# Antibody Fv replacements at the surface of toxin CcdB

The binder covers a patch of the Mesorhizobium toxin CcdB where mostly hydrophobic strands meet two loops, one carrying charged residues and the other rich in proline and threonine. The binder is an antibody Fv, numbered sequentially along each chain. All structures and binding outcomes here come from computation, and none is measured.

Target: MARYDVFAGRVEGSYLLDVQSDLLDDFKTRVVIPLLPITMTPPPMRKLHPILEINGRKLIMATHLIATVPAKELGESRLNITRHHDDIVAALDMLFQGF

Starting Fv: VH: EVQLVESGGGLVQPGGSLRLSCAASGFTFSRYVMNWVRQAPGKGLEWVGFIVEILESTTTEYSTSVKGRFTISRDNSKNTLYLQMNSLRAEDTAVYYCARLYGMVAFDFWGQGTLVTVSS VL: DIQMTQSPSSLSASVGDRVTITCRASSSVDAVHWYQQKPGKAPKLLIYDTSKLASGVPSRFSGSGSGTDYTLTISSLQPEDFATYYCQQHYSLPWTFGQGTKLEIK

Modelled complex:
């Protein structure tokens, strides 16, 4: 289980992005953000809700829905999106700092 | 088999309130976005709103025609979707369908509907 | 709001005919979905994501299109296909349907 791993979401058709540092792997919880089909959201806020193309699908990172889940509830990683690091970090900065 | 059964429709006066229920079975209810869609007599379909529980958050969205007057809720322990309708108007007269969203894109299962008539 | 306009609003056809129904969005959408509704019944999903058949839907139904212009085609009408057909967009909230196309037996 690694930072920027993507898991199947609890709601059919959604995913969860792991944004927790690998230094915190001992914790029984993970900090995750939902990835939702673009069709499910109100118009996205710039920078806060980046659109990430993952295996040909456009997903919105719903950064405002960040939450902690038990690590045991996450299944197997479907992929890792470290290549989107800059967009993910910018969204987290927008959430916590507003810029 | 997937089943959605609406109930609670009836005749109500303008300004009144009514609560609709939709009993779900044959699937894991909590994993799906649930919707209300309505159809005025002899008219087309109108999406009313949805409810979904994403992680620790319950998200609802409404059409502009009902926002502020209607409230969607769900009880996952009872596999039941609800529509609380307040400040009802004649233009709210319709058959109300409960619908499941497949893959977060399309309504793959619908109930048979319950009629709400708003009339003096 | 994205308005969905269907054409024609009604048509008459015979068993065995090829029928095409169009749906135009007021602004570009990524896909449309199609529903069939028979009198006194709930709508039923036919096609999602423009061209993908829902489970149990016969192959005589097909969909195509992009941007603002979408079509539903029935290649050889059967008696059970006489119904009202609706297109829908899920691109932008509020989600909207076309006004419907009633397909009647000639």
């Amino acid at each position: 289980m690694a930072r920027y791993d993507v898991f199947a979401g609890r709601v059919e058709g959604s995913y969860l992005l792991d944004v927790q540092s690998d230094l915190l792997d001992d914790f029984k919880t993970r900090v995750v953000i939902p990835l939702l089909p673009i069709t499910m959201t109100p118009p996205p806020m710039r920078k806060l809700h980046p659109i990430l193309e993952i295996n040909g699908r456009k997903l919105i990172m719903a950064t405002h829905l960040i939450a902690t889940v038990p690590a045991k509830e996450l299944g197997e990683s479907r992929l890792n999106i470290t290549r989107h690091h800059d967009d993910i970090v910018a969204a987290l900065d927008m959430l916590f700092q507003g810029f | 088999e997937v089943q959605l059964v609406e109930s609670g429709g009836g005749l109500v006066q303008p300004g009144g309130s009514l609560r609709l229920s939709c009993a779900a079975s044959g699937f894991t209810f909590s994993r799906y976005v649930m919707n209300w869609v309505r159809q005025a007599p002899g008219k087309g379909l109108e999406w009313v709103g949805f409810i979904v529980e994403i992680l620790e958050s319950t998200t609802t969205e409404y059409s502009t025609s009902v926002k502020g007057r209607f409230t969607i809720s769900r009880d996952n322990s009872k596999n039941t979707l609800y529509l609380q309708m307040n400040s009802l108007r004649a233009e709210d007269t319709a058959v109300y369908y409960c619908a499941r969203l497949y893959g977060m894109v399309a309504f793959d299962f619908w109930g048979q509907g319950t009629l709400v008539t708003v009339s003096s | 709001d994205i308005q969905m306009t269907q054409s024609p609003s009604s048509l008459s056809a015979s068993v065995g005919d090829r029928v095409t129904i169009t749906c135009r969005a007021s602004s570009s959408v990524d896909a449309v979905h199609w529903y069939q509704q028979k009198p006194g019944k709930a709508p039923k999903l036919l096609i999602y994501d423009t061209s993908k058949l829902a489970s149990g839907v016969p192959s005589r139904f097909s969909g195509s299109g992009s941007g603002t212009d979408y079509t539903l085609t029935i290649s050889s009408l059967q008696p059970e296909d006489f119904a009202t057909y609706y297109c829908q967009q899920h691109y932008s909230l509020p989600w909207t349907f076309g006004q419907g196309t009633k397909l009647e037996i000639k």

Each trial modifies the reference, meaning the best design so far, and is compared with it.

## Heavy-chain Gly103Lys

With Gly103Lys in CDR-H3, the Fv is predicted to bind better. The glycine's backbone hydrogen bond to target Glu12 gives way to lysine packing against that residue, and heavy-chain Ile54 gains contact with target Val11. A long, positive side chain plausibly suits this acidic spot, although the lysine forms no salt bridge. This variant becomes the reference.

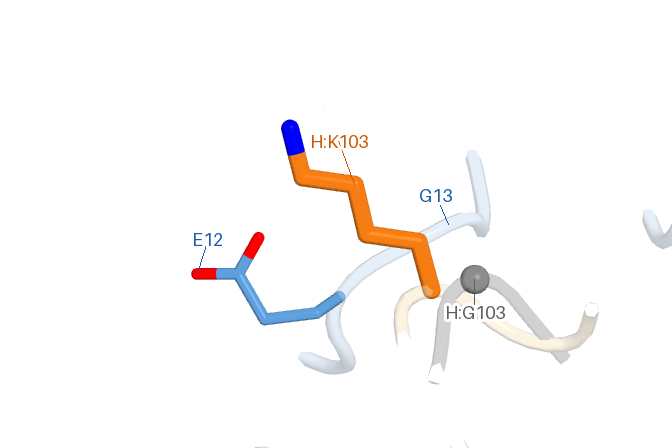
Heavy-chain Gly103Lys beside target Glu12 and Gly13, with the old side chain gray, the new one orange and target residues blue. In every panel, a dashed line is a polar contact in that particular model; a bond that most other predictions lack is treated as absent in the text.

## Heavy-chain Arg31Ser + Leu55Phe + Glu56Gln + Ser57Arg

Together, Arg31Ser + Leu55Phe + Glu56Gln + Ser57Arg are strongly disfavored by the calculation. In CDR-H1, Arg31 has a salt bridge to target Glu12 and a hydrogen bond to the target Arg10 backbone; serine keeps only a backbone bond to Glu12. In CDR-H2, Phe55 extends the leucine's contacts to target Val32 and Val69, Gln56 loses a marginal contact, and Arg57 settles against target Leu65. The lost Arg31 interactions may outweigh the added packing.

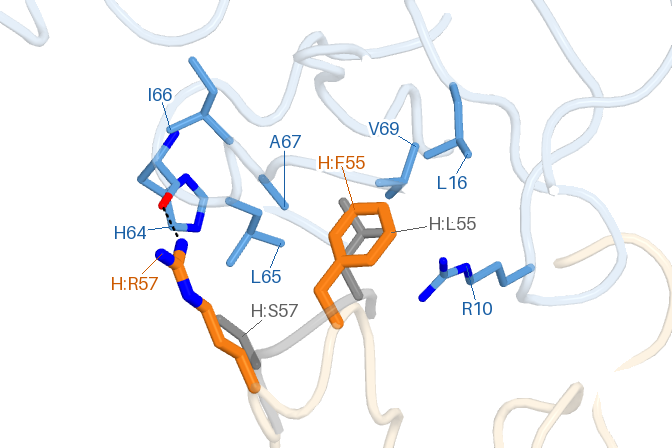
Heavy-chain Leu55Phe and Ser57Arg near target Arg10, Leu16, Leu65, Ala67 and Val69.

## Heavy-chain Arg31Met + light-chain Leu93Glu

A much weaker binder is expected from Arg31Met + Leu93Glu, with no reliable placement on the target. Methionine has length but lacks the charge to pair with target Glu12. In CDR-L3, glutamate puts a charge where leucine only grazes target Thr39 through Pro42. Either replacement could be responsible.

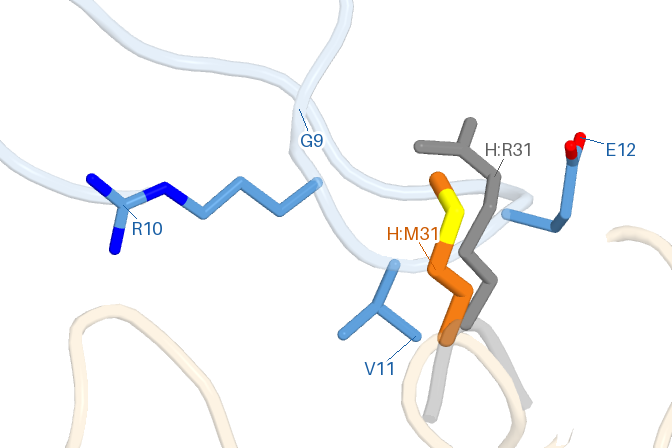
Heavy-chain Arg31Met laid onto the reference pose, beside target Gly9 through Glu12.

## Heavy-chain Ile54Leu + Leu55Asp + Met104Asn + light-chain His90Val

The combination Ile54Leu + Leu55Asp + Met104Asn + His90Val is predicted to bind far worse, and its pose is uncertain. In the reference, heavy-chain Ile54 and Leu55 cover hydrophobic target residues including Leu16, Pro34 and Leu65. Heavy-chain Met104 lies against both target loops, and light-chain His90 touches target Thr39. Aspartate on the hydrophobic patch is a plausible liability, but its effect cannot be separated from the others.

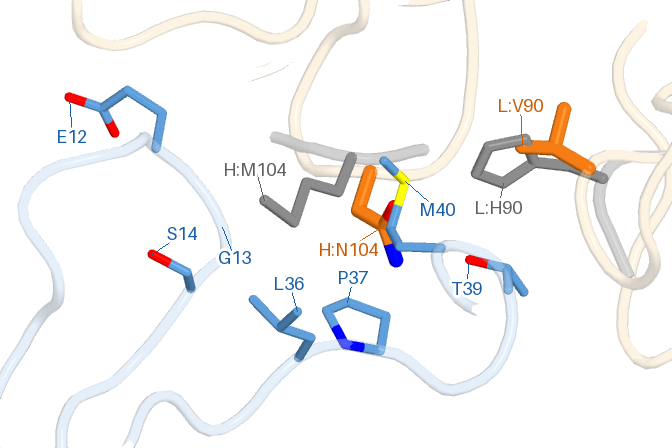
Heavy-chain Met104Asn and light-chain His90Val laid onto the reference pose, near target Gly13, Pro37, Thr39 and Met40.

## Heavy-chain Leu55Gly + Leu101Arg

The calculation strongly disfavors Leu55Gly + Leu101Arg and finds no dependable pose. Glycine removes the side chain that covers target Leu16, Pro34 and Ala67. Arginine brings bulk and charge to CDR-H3, where Leu101 rests on target Met40. Both replacements probably cost nonpolar packing.

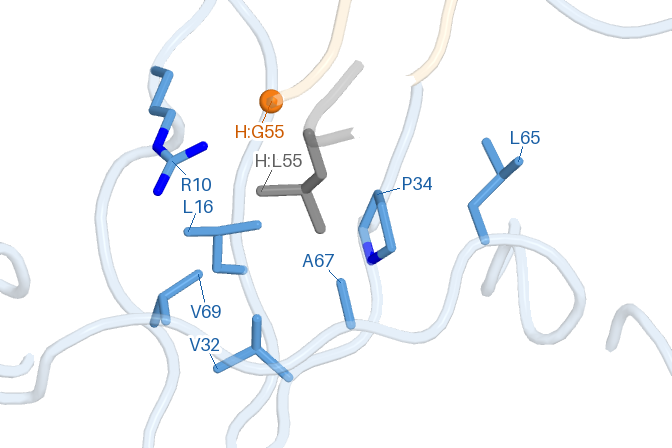
Heavy-chain Leu55Gly laid onto the reference pose, facing target Arg10, Leu16, Pro34 and Ala67.

## Light-chain Ala31Trp + His90Asn

Ala31Trp + His90Asn is expected to give a stronger binder. In CDR-L1, alanine makes no lasting contact, whereas tryptophan reaches target Ile38, a good nonpolar partner for its broad ring. In CDR-L3, the histidine's packing on target Thr39 becomes a backbone hydrogen bond from Asn90. Light-chain Leu93 gains target Pro42, while heavy-chain Leu101 loses target Met40. The gain belongs to the pair, and both replacements are carried forward.

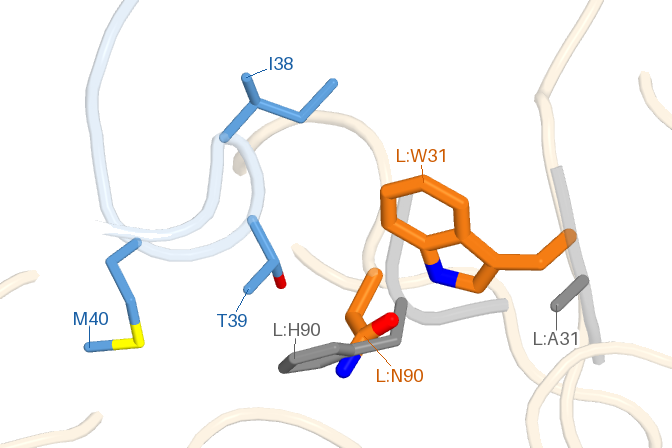
Light-chain Ala31Trp and His90Asn beside target Ile38, Thr39 and Met40.

## Heavy-chain Arg31Leu + Lys103Asn

With Arg31Leu + Lys103Asn, predicted binding is far worse and the complex cannot be modelled with confidence. Both original residues contact target Glu12, arginine by a salt bridge and lysine by packing. Shorter, neutral side chains presumably leave that glutamate poorly complemented.

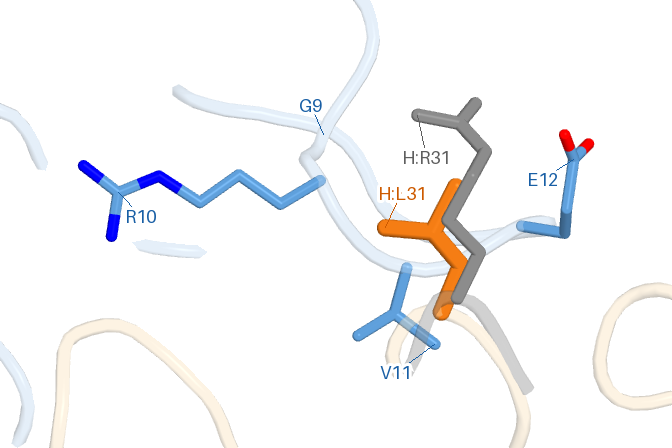
Heavy-chain Arg31Leu laid onto the reference pose, near target Arg10, Val11 and Glu12.

## Light-chain Ala54Gln

Ala54Gln leaves predicted binding essentially unchanged. Neither side chain at this CDR-L2 position makes a lasting target contact, so the added amide apparently has nothing to engage. The reference keeps alanine.

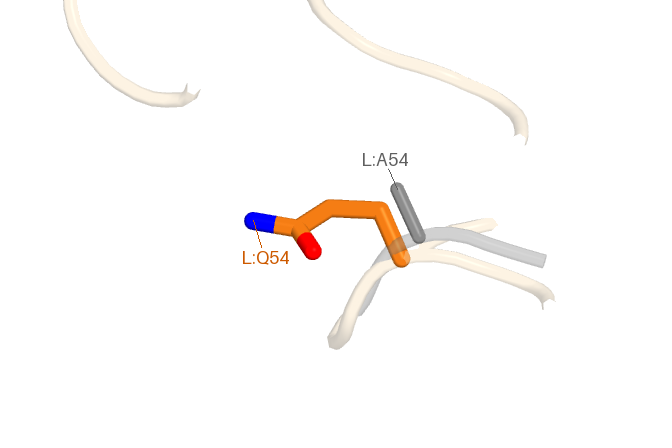
Light-chain Ala54Gln, with no target residue close enough to be drawn.

## Light-chain Asp30Glu

The calculation is largely indifferent to Asp30Glu in CDR-L1. Aspartate forms a salt bridge with target Lys58, while the longer glutamate only brushes it. This suggests that the bridge contributes little, or that retaining a nearby negative charge is enough. The replacement is not adopted in this trial.

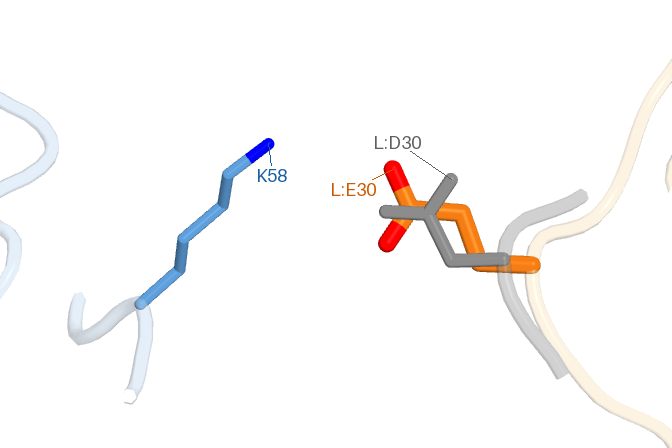
Light-chain Asp30Glu next to target Lys58.

## Heavy-chain Leu55Val + Lys103Phe

Leu55Val + Lys103Phe is expected to be a much weaker binder, and no trustworthy pose emerges. Valine is hydrophobic but may be too short to cover target Leu16 and Pro34 as leucine does. Phenylalanine puts an uncharged ring where lysine lies against target Glu12. Their separate costs are unknown.

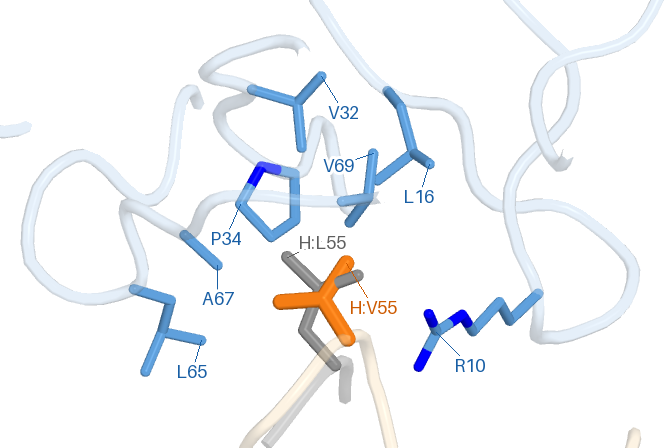
Heavy-chain Leu55Val near target Arg10, Leu16, Pro34 and Ala67.

## Heavy-chain Ser57Lys + light-chain Asn90Asp

An Fv carrying Ser57Lys + Asn90Asp is predicted to bind worse. Lysine packs against target Leu65, which serine hardly reaches, but heavy-chain Ile54 loses that contact and heavy-chain Leu55 loses target Arg10. Asp90 still touches target Thr39, without the backbone hydrogen bond. Heavy-chain Leu101 regains target Met40, apparently too little to offset these losses.

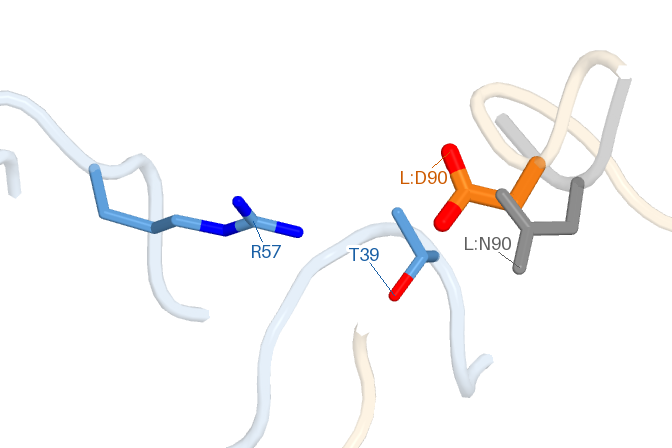
Light-chain Asn90Asp with target Thr39 and Arg57.

## Heavy-chain Leu55Pro + light-chain Tyr91Asp

Leu55Pro + Tyr91Asp is heavily disfavored, with the calculation unable to settle on a pose. Proline shortens the side chain facing the target's strands and may distort CDR-H2. In CDR-L3, aspartate replaces a ring that lies against target Ile38, likely a poor exchange beside a nonpolar residue.

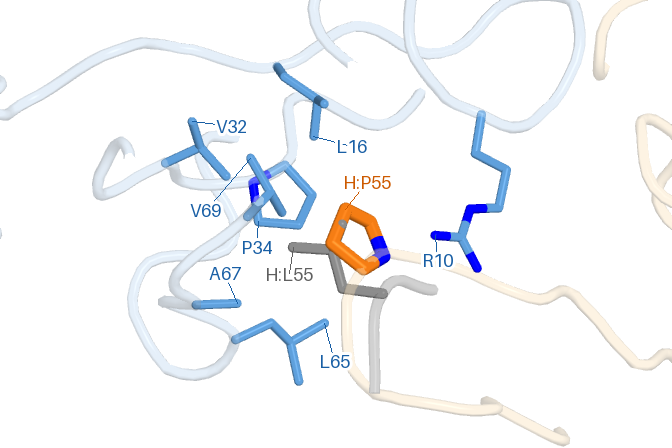
Heavy-chain Leu55Pro near target Leu16, Val32, Pro34 and Ala67.

## Heavy-chain Glu53His + light-chain Leu93Thr

A weaker binder is expected with Glu53His + Leu93Thr. In CDR-H2, histidine skims target Val11 just as glutamate does. Leu93 packs on target Thr41 and Pro42, whereas threonine scarcely reaches Thr41, so its shorter reach may explain the decline. Elsewhere, heavy-chain Ile54 loses target Val11, and heavy-chain Met104 loses target Gly13 while gaining a backbone hydrogen bond to target Thr39.

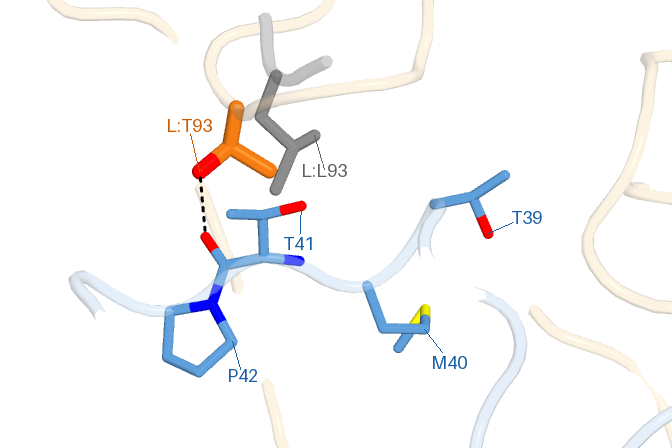
Light-chain Leu93Thr beside target Thr39 through Pro42.

## Heavy-chain Glu56Ala + Met104Gly + light-chain Asp30Glu + Leu93Gln

The calculation favors Glu56Ala + Met104Gly + Asp30Glu + Leu93Gln. Heavy-chain Gly104 gives up methionine's broad packing across both target loops and makes a backbone hydrogen bond to target Thr39. Light-chain Gln93 exchanges packing for a hydrogen bond to the target Thr41 backbone. Light-chain Glu30 keeps the salt bridge to target Lys58 this time, and heavy-chain Ala56 drops a faint contact with target Arg10.

Heavy-chain Phe50 gains target Thr39 and Thr41, and heavy-chain Arg31 packs on target Arg10. Meanwhile, heavy-chain Leu55 loses target Arg10 and Ala67, and light-chain Trp95 loses its hydrogen bond to target Thr39. Removing the methionine may let the target loop sit differently, but no single replacement can take the credit. All four enter the reference.

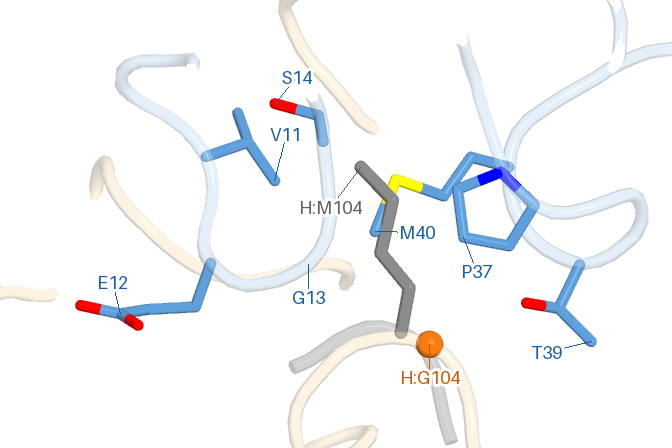
Heavy-chain Met104Gly near target Val11, Gly13, Pro37, Thr39 and Met40.

## Heavy-chain Leu101Thr

Leu101Thr alone is predicted to bind far worse. Leucine only grazes target Thr39, and threonine only grazes target Glu12, so direct contacts explain little. Around them, heavy-chain Arg31 loses its salt bridge to Glu12 and heavy-chain Lys103 stops packing on it, although Lys103 and its neighbor Gly104 gain backbone hydrogen bonds there. Leucine may support the CDR-H3 shape that positions these side chains.

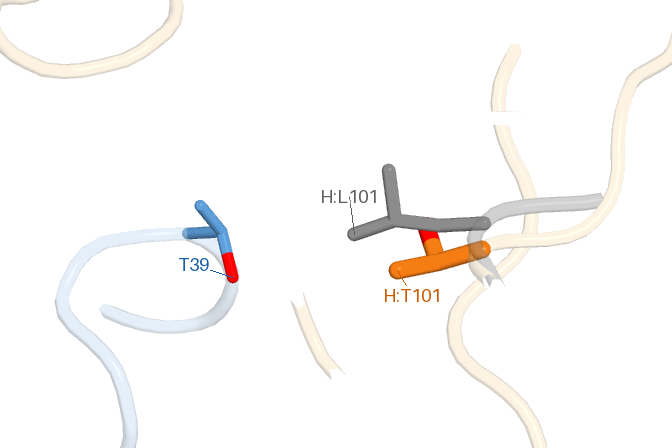
Heavy-chain Leu101Thr with target Thr39.

## Heavy-chain Arg31Gln

Arg31Gln is expected to make a much weaker binder. Glutamine keeps the backbone hydrogen bond to target Glu12 but loses both the salt bridge and the packing on target Arg10. This lone replacement points to arginine's charge and reach as important, consistent with the serine, methionine and leucine variants.

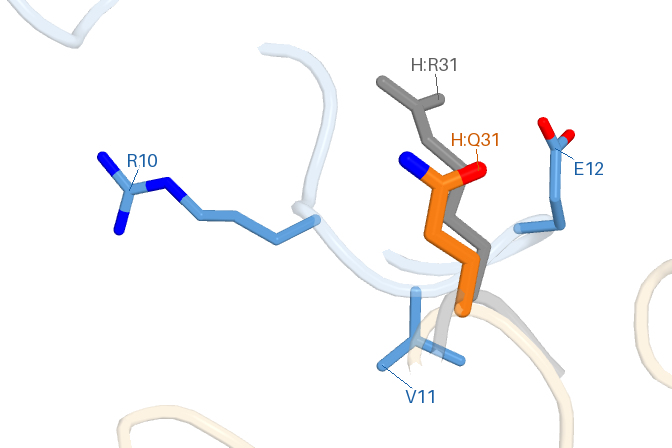
Heavy-chain Arg31Gln beside target Arg10, Val11 and Glu12.

## Heavy-chain Val33Ile + Phe50Asn + Ile54Tyr + light-chain Asn90Ile

Val33Ile + Phe50Asn + Ile54Tyr + Asn90Ile is strongly disfavored by the calculation. Heavy-chain Asn50 loses the phenylalanine's packing on target Thr39, Met40 and Thr41, plausibly the largest cost. Heavy-chain Tyr54 loses target Pro34, heavy-chain Ile33 adds target Val11, and light-chain Ile90 stays against target Thr39. Other heavy-chain contacts with target Arg10, Val11 and Pro42 disappear, and a new salt bridge from light-chain Asp49 to target Arg57 does not compensate.

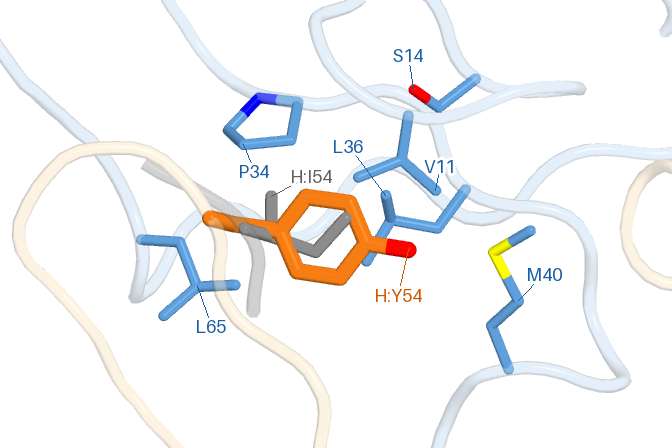
Heavy-chain Ile54Tyr near target Val11, Pro34, Leu36 and Leu65.

## The resulting design

The best design carries heavy-chain Glu56Ala + Gly103Lys + Met104Gly and light-chain Asp30Glu + Ala31Trp + His90Asn + Leu93Gln. It is predicted to bind far better than the starting Fv, with a confidently modelled interface.

Final Fv: VH: EVQLVESGGGLVQPGGSLRLSCAASGFTFSRYVMNWVRQAPGKGLEWVGFIVEILASTTTEYSTSVKGRFTISRDNSKNTLYLQMNSLRAEDTAVYYCARLYKGVAFDFWGQGTLVTVSS VL: DIQMTQSPSSLSASVGDRVTITCRASSSVEWVHWYQQKPGKAPKLLIYDTSKLASGVPSRFSGSGSGTDYTLTISSLQPEDFATYYCQQNYSQPWTFGQGTKLEIK

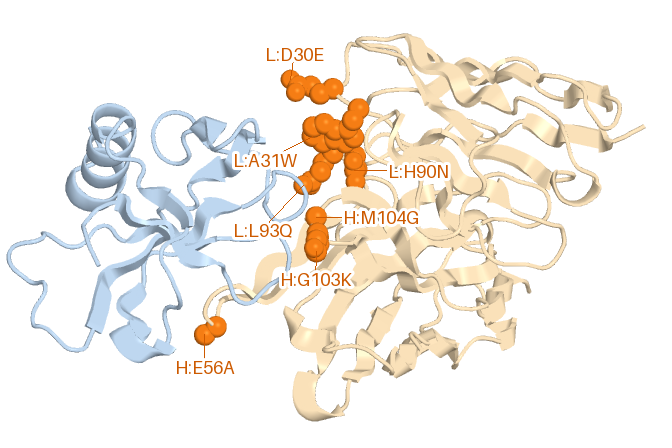
The final complex, with the target pale blue, the binder pale orange and side chains that differ from the start as orange spheres.

## What this surface wants from a binder

The predictions favor long, positive side chains at heavy-chain positions 31 and 103, around target Glu12. Arg31 and Lys103 are each supported by a single-replacement trial, as is heavy-chain Leu101, which probably acts indirectly.

Over target Leu16, Pro34, Leu36 and Leu65, they favor the aliphatic heavy-chain Ile54 and Leu55. Along the target loop from Ile38 to Pro42, they favor aromatic packing from heavy-chain Phe50 and light-chain Trp31, Tyr91 and Trp95, together with hydrogen bonds from the heavy-chain Gly104 backbone and the light-chain Gln93 amide. The evidence for these two regions comes from combined replacements and modelled contacts, so individual contributions are less certain.

The calculations argue against neutralizing heavy-chain Arg31, swapping heavy-chain Leu101 for threonine, or putting small or charged residues on the hydrophobic patches. Extra contacts at the edge do not appear to make up for losses at these sites.